# Side-chain replacements in a minibinder against a DUF2199 protein

The starting design was a 75-residue minibinder, with three helices and a long loop, set against a DUF2199 domain-containing protein from Actinomycetes. All structures and binding effects described here were predicted by computation, not measured.

Target sequence: MSADTCPSCGRALDAHDRDIRFTLPDPVLDLPDQERTPDTWLSHGTPRESVMMQVPGAGAFVRVLLPVQLDGGYRVTFGAWLGIHPAQLQPTFAVWWEPEYVDLRLEGFLANKIAPWGLLAAPVIATVRNPDETPYLTESPDPALTAVLTNTWPHEKVLPHLPD

Starting binder sequence: MEEEILEKLKEKLQKELEKLKDSRYDYDDDYPFNPKKNKEKALIFFALYYLGLPEKAIEIIRKNYDKIEAFLKEE

A model of the two together, with the target as the first chain:
């Protein structure tokens, strides 16, 4: 048994700096089987590798990062999906491989429910912070999502809800 | 011939989506998201599926046959 536990909350220290990645947008997971279509586009052929997708019946999506700060300087980052207007997908793909990627700004809605807050479909803005990363969620008109992005959270509010 | 390859690609993409419907999270991945990786692969899939041009899809399959065949054989 590891002796490394957090003195503040009693949980294992290695649970405090986690990256949690959603596989698919929730609207895609919720599609009935008969509404799925062979016309689905995944930018890299599999959801695991892809940064963009268009799924008839569900929408258009871009991979994003949702960072959550924890007390004590720890951080949990969710790899989530941002739903965007389908017309934005081609311009986003075109700039993705260019130096202008660093100027990318996407308006959309959070496409994954994030425990403990939920917030599926909350409006949000994503911007590029680092050319070697997918865009980050940075601001939202939704006060609850703004709080997730800007607060420093107690460990016990967040860590119990993360998957094992 | 090329129509058969295109149909196999569509079937594989649907199977990849079905594999993930029972798993909400991808916990075992190390997460180095470099959006610049595999640009050539992304351009092939963008042209084949997003642009929707059958003659162009056939040309892309011919030019990239070895890469597409390898992708189809992935488990």
């Amino acid at each position: 048994m590891s002796a490394d536990t957090c003195p503040s909350c009693g949980r294992a220290l290695d649970a405090h700096d986690r990256d949690i990645r959603f596989t698919l947008p929730d609207p895609v997971l919720d599609l009935p089987d008969q509404e799925r279509t062979p016309d689905t586009w995944l930018s890299h052929g599999t959801p695991r590798e892809s940064v963009m997708m268009q799924v008839p019946g569900a929408g258009a999506f871009v991979r994003v990062l949702l960072p959550v700060q924890l007390d004590g300087g720890y951080r949990v980052t969710f790899g989530a999906w941002l739903g965007i207007h389908p017309a934005q997908l081609q311009p986003t793909f075109a700039v993705w491989w260019e130096p202008e990627y660093v100027d990318l700004r996407l308006e959309g809605f959070l496409a994954n429910k994030i425990a403990p807050w939920g917030l599926l479909a909350a409006p949000v803005i994503a911007t590029v912070r680092n050319p070697d990363e997918t865009p980050y969620l940075t601001e939202s008109p939704d006060p609850a999502l703004t709080a997730v992005l800007t607060n420093t959270w107690p460990h016990e509010k967040v860590l119990p809800h993360l998957p094992d | 011939m090329e129509e058969e390859i295109l149909e196999k690609l569509k079937e594989k993409l649907q199977k990849e989506l079905e594999k993930l419907k029972d798993s909400r999270y991808d916990y075992d991945d190390d997460y180095p998201f470099n959006p610049k990786k595999n640009k050539e692969k992304a351009l092939i899939f963008f042209a084949l599926y997003y642009l929707g041009l059958p003659e162009k899809a056939i040309e892309i399959i011919r030019k990239n046959y070895d890469k597409i065949e390898a992708f189809l054989k992935e488990e």

The binder's first helix laid L13 and L17 against target L42, and L20 against target L24 and P47. The long loop followed, pairing its backbone with target R21 and T23 and bringing binder P35 to target W96 and Y101. The second helix covered an aromatic surface formed by target W41, H44, F93 and W97, while F71 of the third helix reached target G45.

## 1. A42I

The replacement A42I, in the binder's second helix, decreased predicted affinity. Alanine had nestled among target H44, F93 and W97, and the variant could not be placed reliably on the target. A branched side chain probably needed more room than these rings allowed.

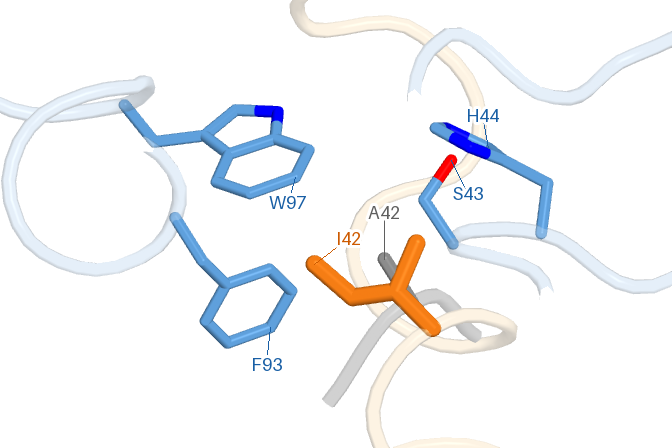
Binder A42I is shown with the old side chain in gray, the new one in orange, and target S43, H44, F93 and W97 in blue. Throughout, dashed lines are the polar contacts of just the one model drawn; a bond that most other predictions lack is treated as absent in the text.

## 2. P35W

With P35W in its loop, the binder was predicted to bind worse. Proline had rested against target W96, Y101, D132 and E133, with a backbone hydrogen bond to W96. The variant's binding mode was uncertain, but tryptophan may have been too bulky or removed a useful restraint on the loop.

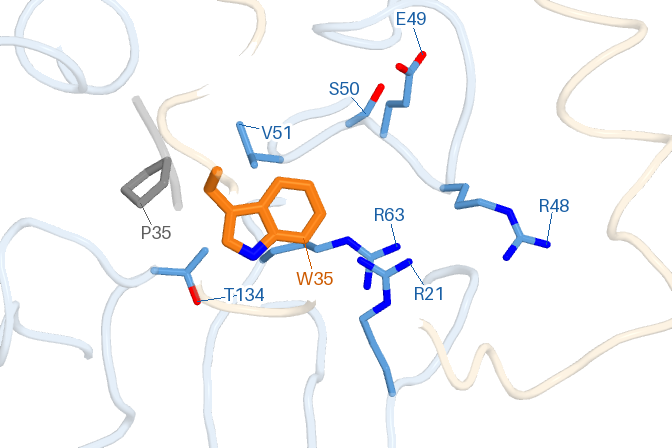
Binder P35W is drawn with target R21, R48, E49, R63 and T134.

## 3. A42N

Predicted affinity decreased with A42N, and no dependable complex emerged. Asparagine would put a polar amide where the binder's alanine had met target H44, F93 and W97. Since nonpolar isoleucine also fared worse, size was the likeliest shared cause.

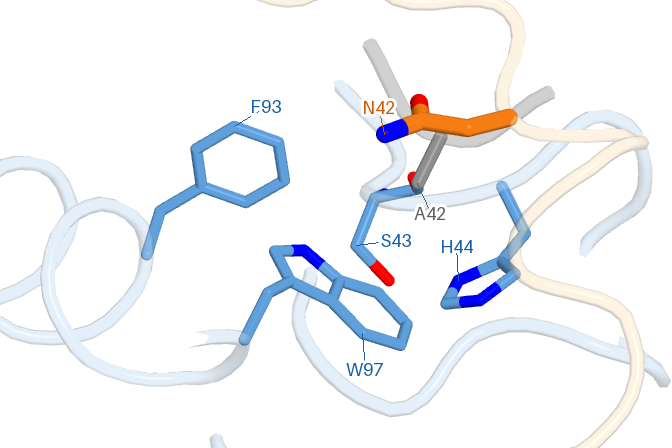
Binder A42N appears with target S43, H44, F93 and W97.

## 4. K37T/F45Y

The variant K37T/F45Y was predicted to bind worse. The backbone of binder loop residue K37 had hydrogen-bonded to target H44, while F45 in the second helix lay over target H44 and G45. Without a trustworthy model of the new complex, the effects of threonine's branching and tyrosine's hydroxyl could not be separated.

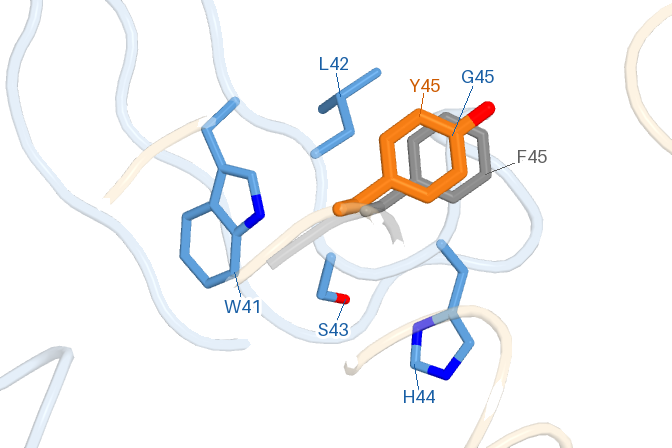
Binder F45Y is shown with the target segment from W41 to G45.

## 5. E16Y/K39M

Together, E16Y/K39M decreased predicted affinity. In the binder's first and second helices, E16 had leaned on target T46 and K39 on target W97. Both replacements removed a charge, but the variant's placement was unresolved and neither could be singled out.

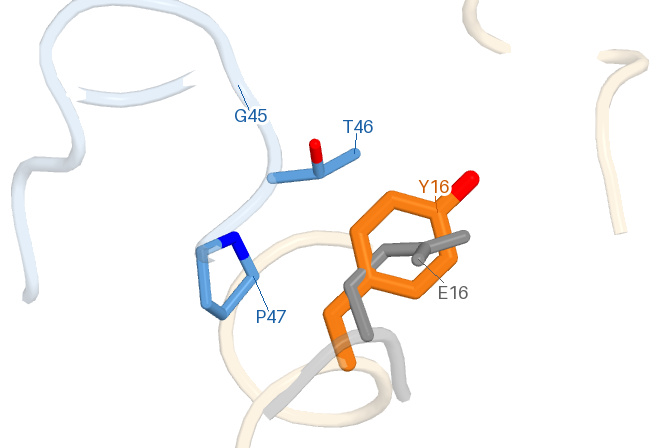
Binder E16Y is drawn with target G45, T46 and P47.

## 6. Y31F/F33D

The loop replacements Y31F/F33D left predicted affinity about the same. Binder F31 kept the tyrosine's neighbours, including target D19 and L65, and added T77. Binder D33 exchanged aromatic packing against target R21 for a salt bridge, and its backbone bonded to target T134. Losses elsewhere, including the salt bridge from binder E18 to target R36, may have offset these gains.

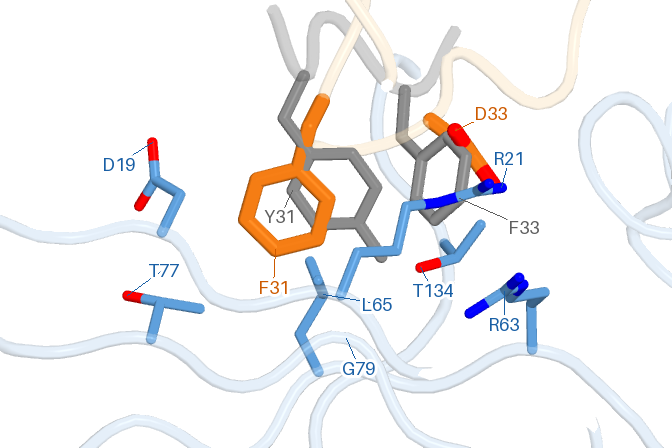
Binder Y31F/F33D appears among target D19, R21, R63, L65, T77 and T134.

## 7. R24F

The binder was predicted to bind worse with R24F. Its loop arginine had formed a salt bridge with target D26 and backbone hydrogen bonds with target T23. Phenylalanine cannot supply the charge, although the lack of a reliable bound structure left the cause open.

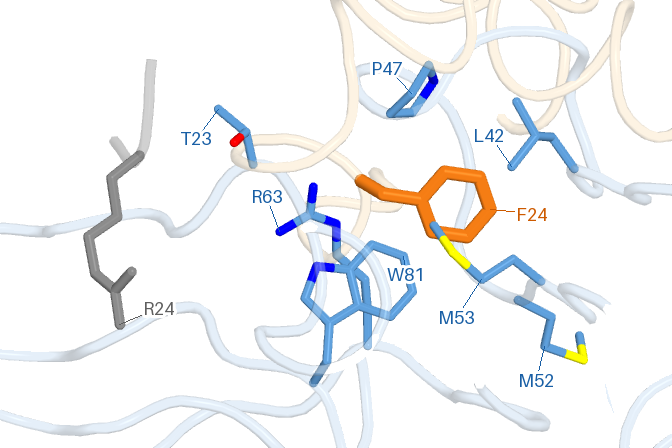
Binder R24F, laid onto the earlier design's pose, is shown with target T23, L42, P47, M52, M53, R63 and W81.

## 8. Y50F

Y50F made little difference to predicted affinity. This second-helix tyrosine had contacted target W41, L89 and Q90, whereas phenylalanine retained only W41. New hydrogen bonds appeared at binder K36 and N38, and the hydroxyl seemed dispensable. The starting design remained the running best.

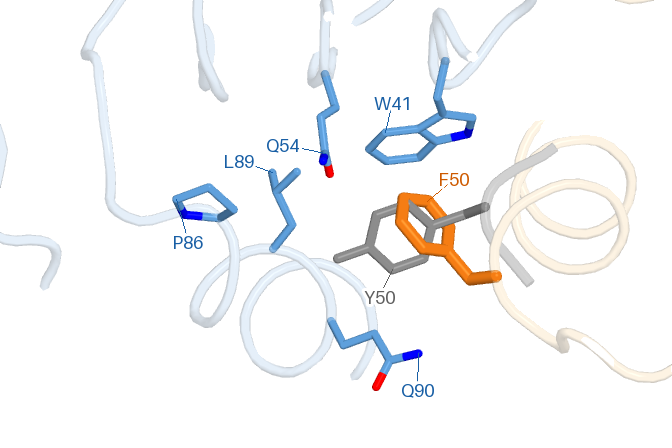
Binder Y50F is drawn with target W41, Q54, P86, L89 and Q90.

## 9. L13M

Predicted affinity increased with L13M in the first helix. Methionine kept leucine's contacts with target L42 and G45 and also reached W41, suggesting that a longer, flexible chain fitted this surface better. Salt bridges shifted too: binder K21 paired with target D33 and binder K39 with target E98, while binder E18 lost target R36. This variant became the running best.

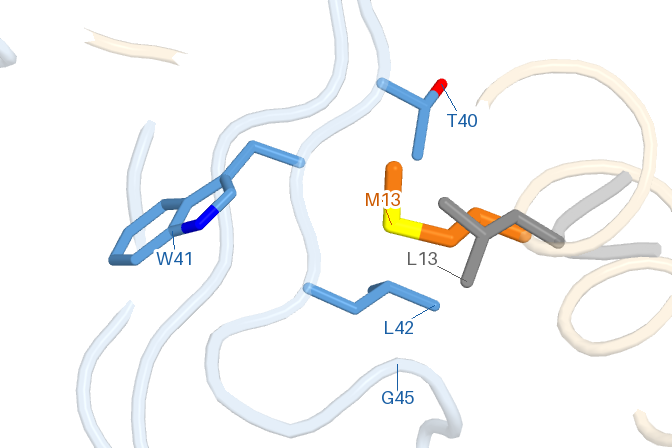
Binder L13M appears beside target T40, W41, L42 and G45.

## 10. L20A

Adding L20A gave a variant predicted to bind better, and it was carried forward. Alanine, near the end of the first helix, still met target L24 and P47. Nearby, binder K21 gained contact with target L24 and binder Y25 with target R21, while binder D26 lost its salt bridge to target R48 but gained a backbone hydrogen bond to target T23. The smaller side chain may have let helix and loop settle closer to the target.

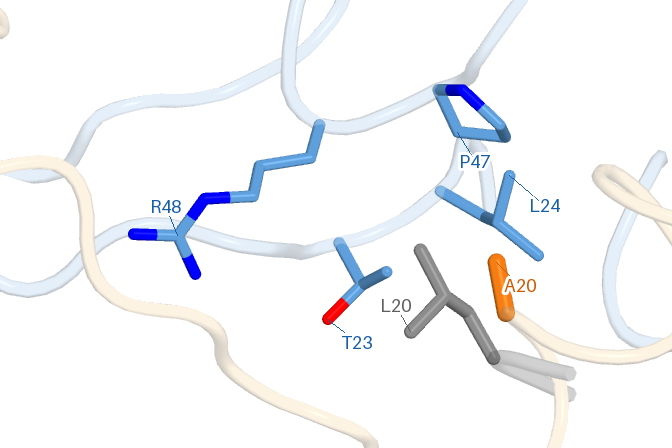
Binder L20A is shown with target T23, L24, P47 and R48.

## 11. K41H

With K41H, predicted affinity was essentially unchanged, and the running best stood. The second-helix lysine's salt bridge to target E49 gave way to histidine packing against target H44, apparently an even exchange.

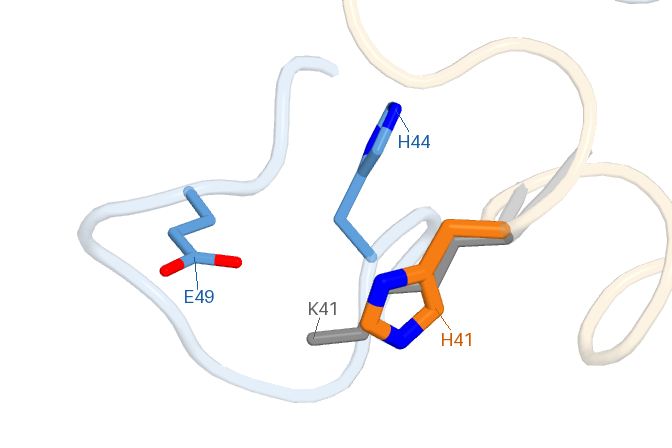
Binder K41H is drawn with target H44 and E49.

## 12. S23H/F33R

The loop variant S23H/F33R was predicted to bind about as well as the running best and was not retained. Binder position 23 held target T23 through its backbone, a bond that histidine preserved. Binder F33 had by now shifted against target E133, and arginine only grazed D132 and E133, forming no salt bridge despite the opposite charges.

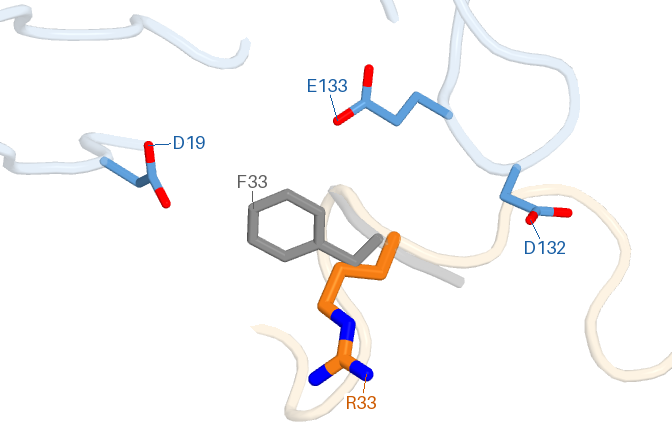
Binder F33R appears with target D19, D132 and E133.

## 13. F33Y/Y49L

F33Y/Y49L increased predicted affinity, and both replacements joined the running best. In the binder's loop, the ring at position 33 moved from target E133 to D19 and formed a hydrogen bond, chemistry that suits a hydroxyl beside a carboxylate. In the second helix, L49 scarcely reached target W41, against which tyrosine had rested. This variant alone could not show which change mattered.

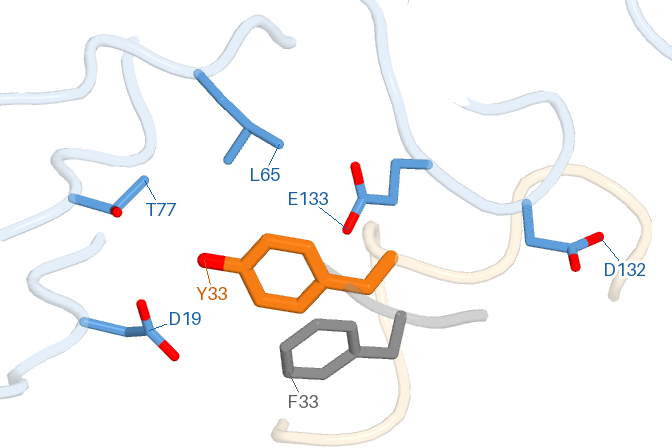
Binder F33Y is shown with target D19, L65, T77, D132 and E133.

## 14. L17A

Predicted affinity held roughly steady with L17A, which was not carried forward. The first-helix leucine had come to lie against target V28 and V55, whereas alanine made only glancing contact with target L24, T40, L42 and P47. The contacts did not explain why the lost packing cost so little.

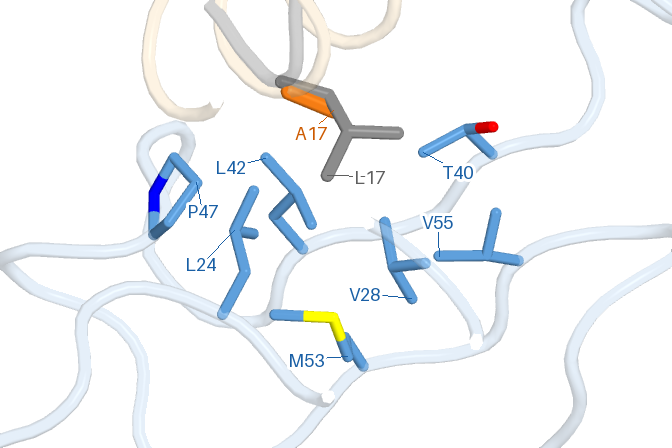
Binder L17A is drawn among target L24, V28, T40, L42, P47 and V55.

## 15. S23K/Y33F

The pair S23K/Y33F decreased predicted affinity. Binder K23 preserved the loop's backbone bond to target T23. Binder F33 lost the hydrogen bond to target D19 and moved to E49, V51 and T134. The missing hydroxyl may have contributed, but so may the added positive charge.

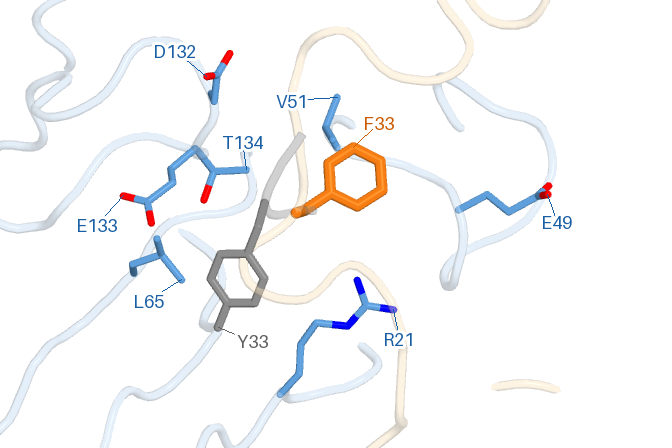
Binder Y33F appears with target R21, E49, V51, E133 and T134.

## 16. Y33D

Y33D was predicted to bind much like the running best, so tyrosine stayed. The binder's loop gave up its hydrogen bond to target D19 for a salt bridge with target R21. One polar partner could apparently substitute for another here.

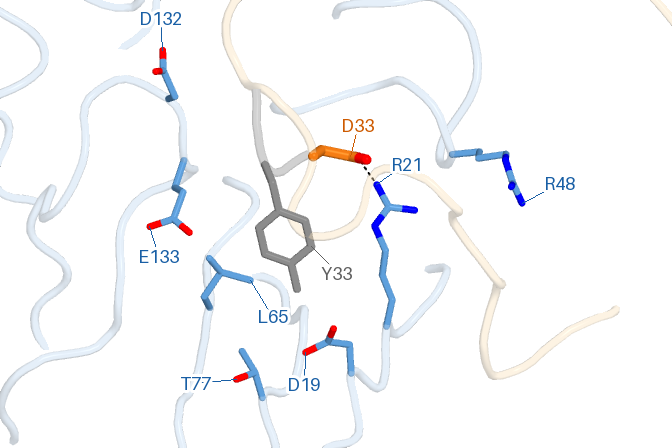
Binder Y33D is shown with target D19, R21, R48, L65 and E133.

## 17. R24F/N34S

The loop replacements R24F/N34S had no clear effect on predicted affinity and were not kept. Binder F24 lost the salt bridge to target D26 but retained packing with target F22 and L29 and the backbone bonds to T23. Binder S34 lost asparagine's backbone bond to target D132. The contrast with variant 7 suggested that the cost of R24F depended on the surrounding sequence.

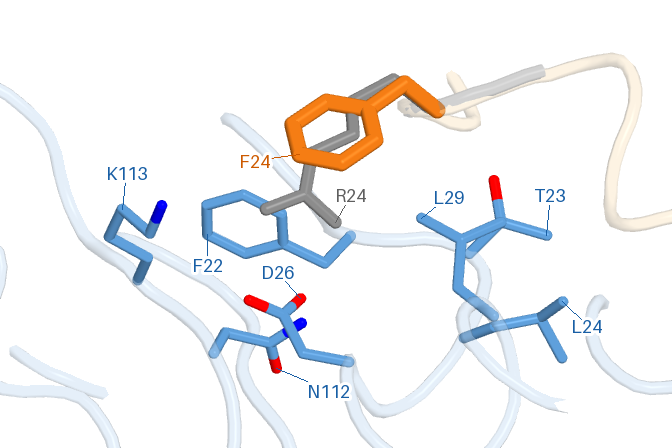
Binder R24F is drawn with target F22, T23, L24, D26 and L29.

## 18. E7L/Y25F

The variant E7L/Y25F was predicted to bind better and became the running best. In the first helix, binder E7 had lacked a steady partner, and leucine merely brushed target T37. In the loop, F25 kept tyrosine's contacts with target I20, R21, F22 and P163 and its backbone bond to T23. The contacts offered no clear explanation, though phenylalanine may have suited this largely nonpolar patch, or leucine may have steadied the helix.

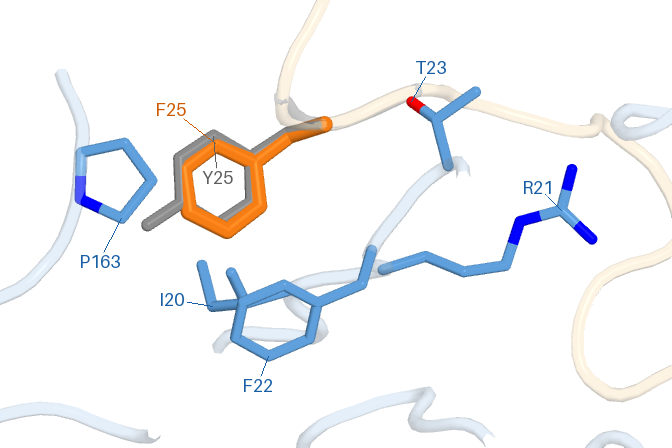
Binder Y25F appears with target I20, R21, F22, T23 and P163.

## 19. L49Y

L49Y decreased predicted affinity sharply and was discarded. Where the second-helix leucine had hardly met target W41, tyrosine pressed against D39, T40 and W41 and hydrogen-bonded to the D39 backbone. Other polar contacts appeared, although binder K41 lost its bond to the backbone of target H44. The mostly added contacts did not account for the drop; the ring may have imposed strain or a desolvation cost. This isolated reversal suggested that Y49L had contributed to the gain in variant 13.

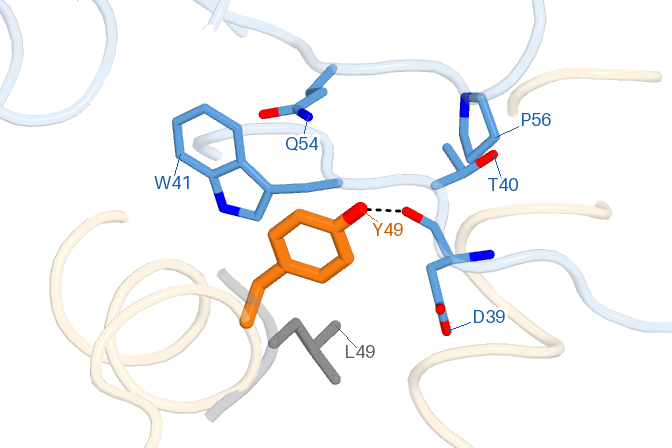
Binder L49Y is shown with target D39, T40, W41, Q54 and P56.

## The final design and what the target favors

The best design overall was variant 18, carrying E7L/L13M/L20A/Y25F/F33Y/Y49L. It was predicted to bind far better than the starting design, and its interface was modelled with confidence.

Final binder sequence: MEEEILLKLKEKMQKELEKAKDSRFDYDDDYPYNPKKNKEKALIFFALLYLGLPEKAIEIIRKNYDKIEAFLKEE

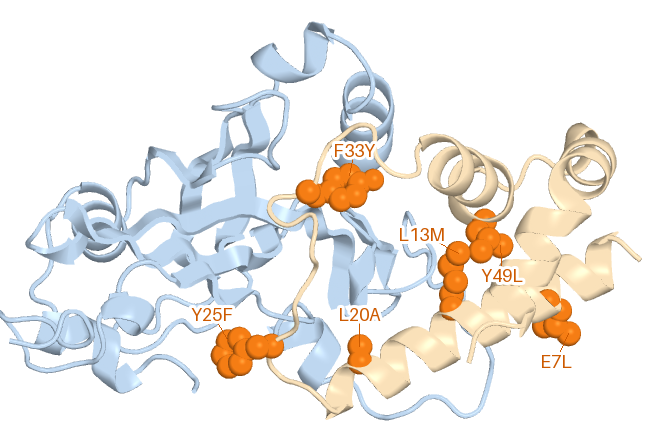
The whole final complex shows the target in pale blue, the binder in pale orange, and the side chains that differ from the start as orange spheres.

Along the binder's helices, the predictions favored nonpolar side chains sized to their sites: methionine at 13 against target W41, L42 and G45, alanine at 20 beside target L24 and P47, and alanine at 42 among target H44, F93 and W97. Binder F45 and F46 also covered the aromatic surface, though neither was replaced alone. At binder position 49, leucine was strongly preferred to tyrosine despite making less contact.

In the loop, the favored design kept backbone pairing between binder residues 23 to 26 and target R21 and T23, a ring at 25 against target I20 and F22, and proline at 35 against target W96 and Y101. Binder position 33 accepted tyrosine or aspartate about equally and changed partners readily, with Y33 lying against target T134 in the final model.

The predictions argued against enlarging binder A42, replacing P35 with tryptophan and, above all, restoring tyrosine at 49. On this target, a smaller side chain sometimes served predicted binding better than additional contacts did.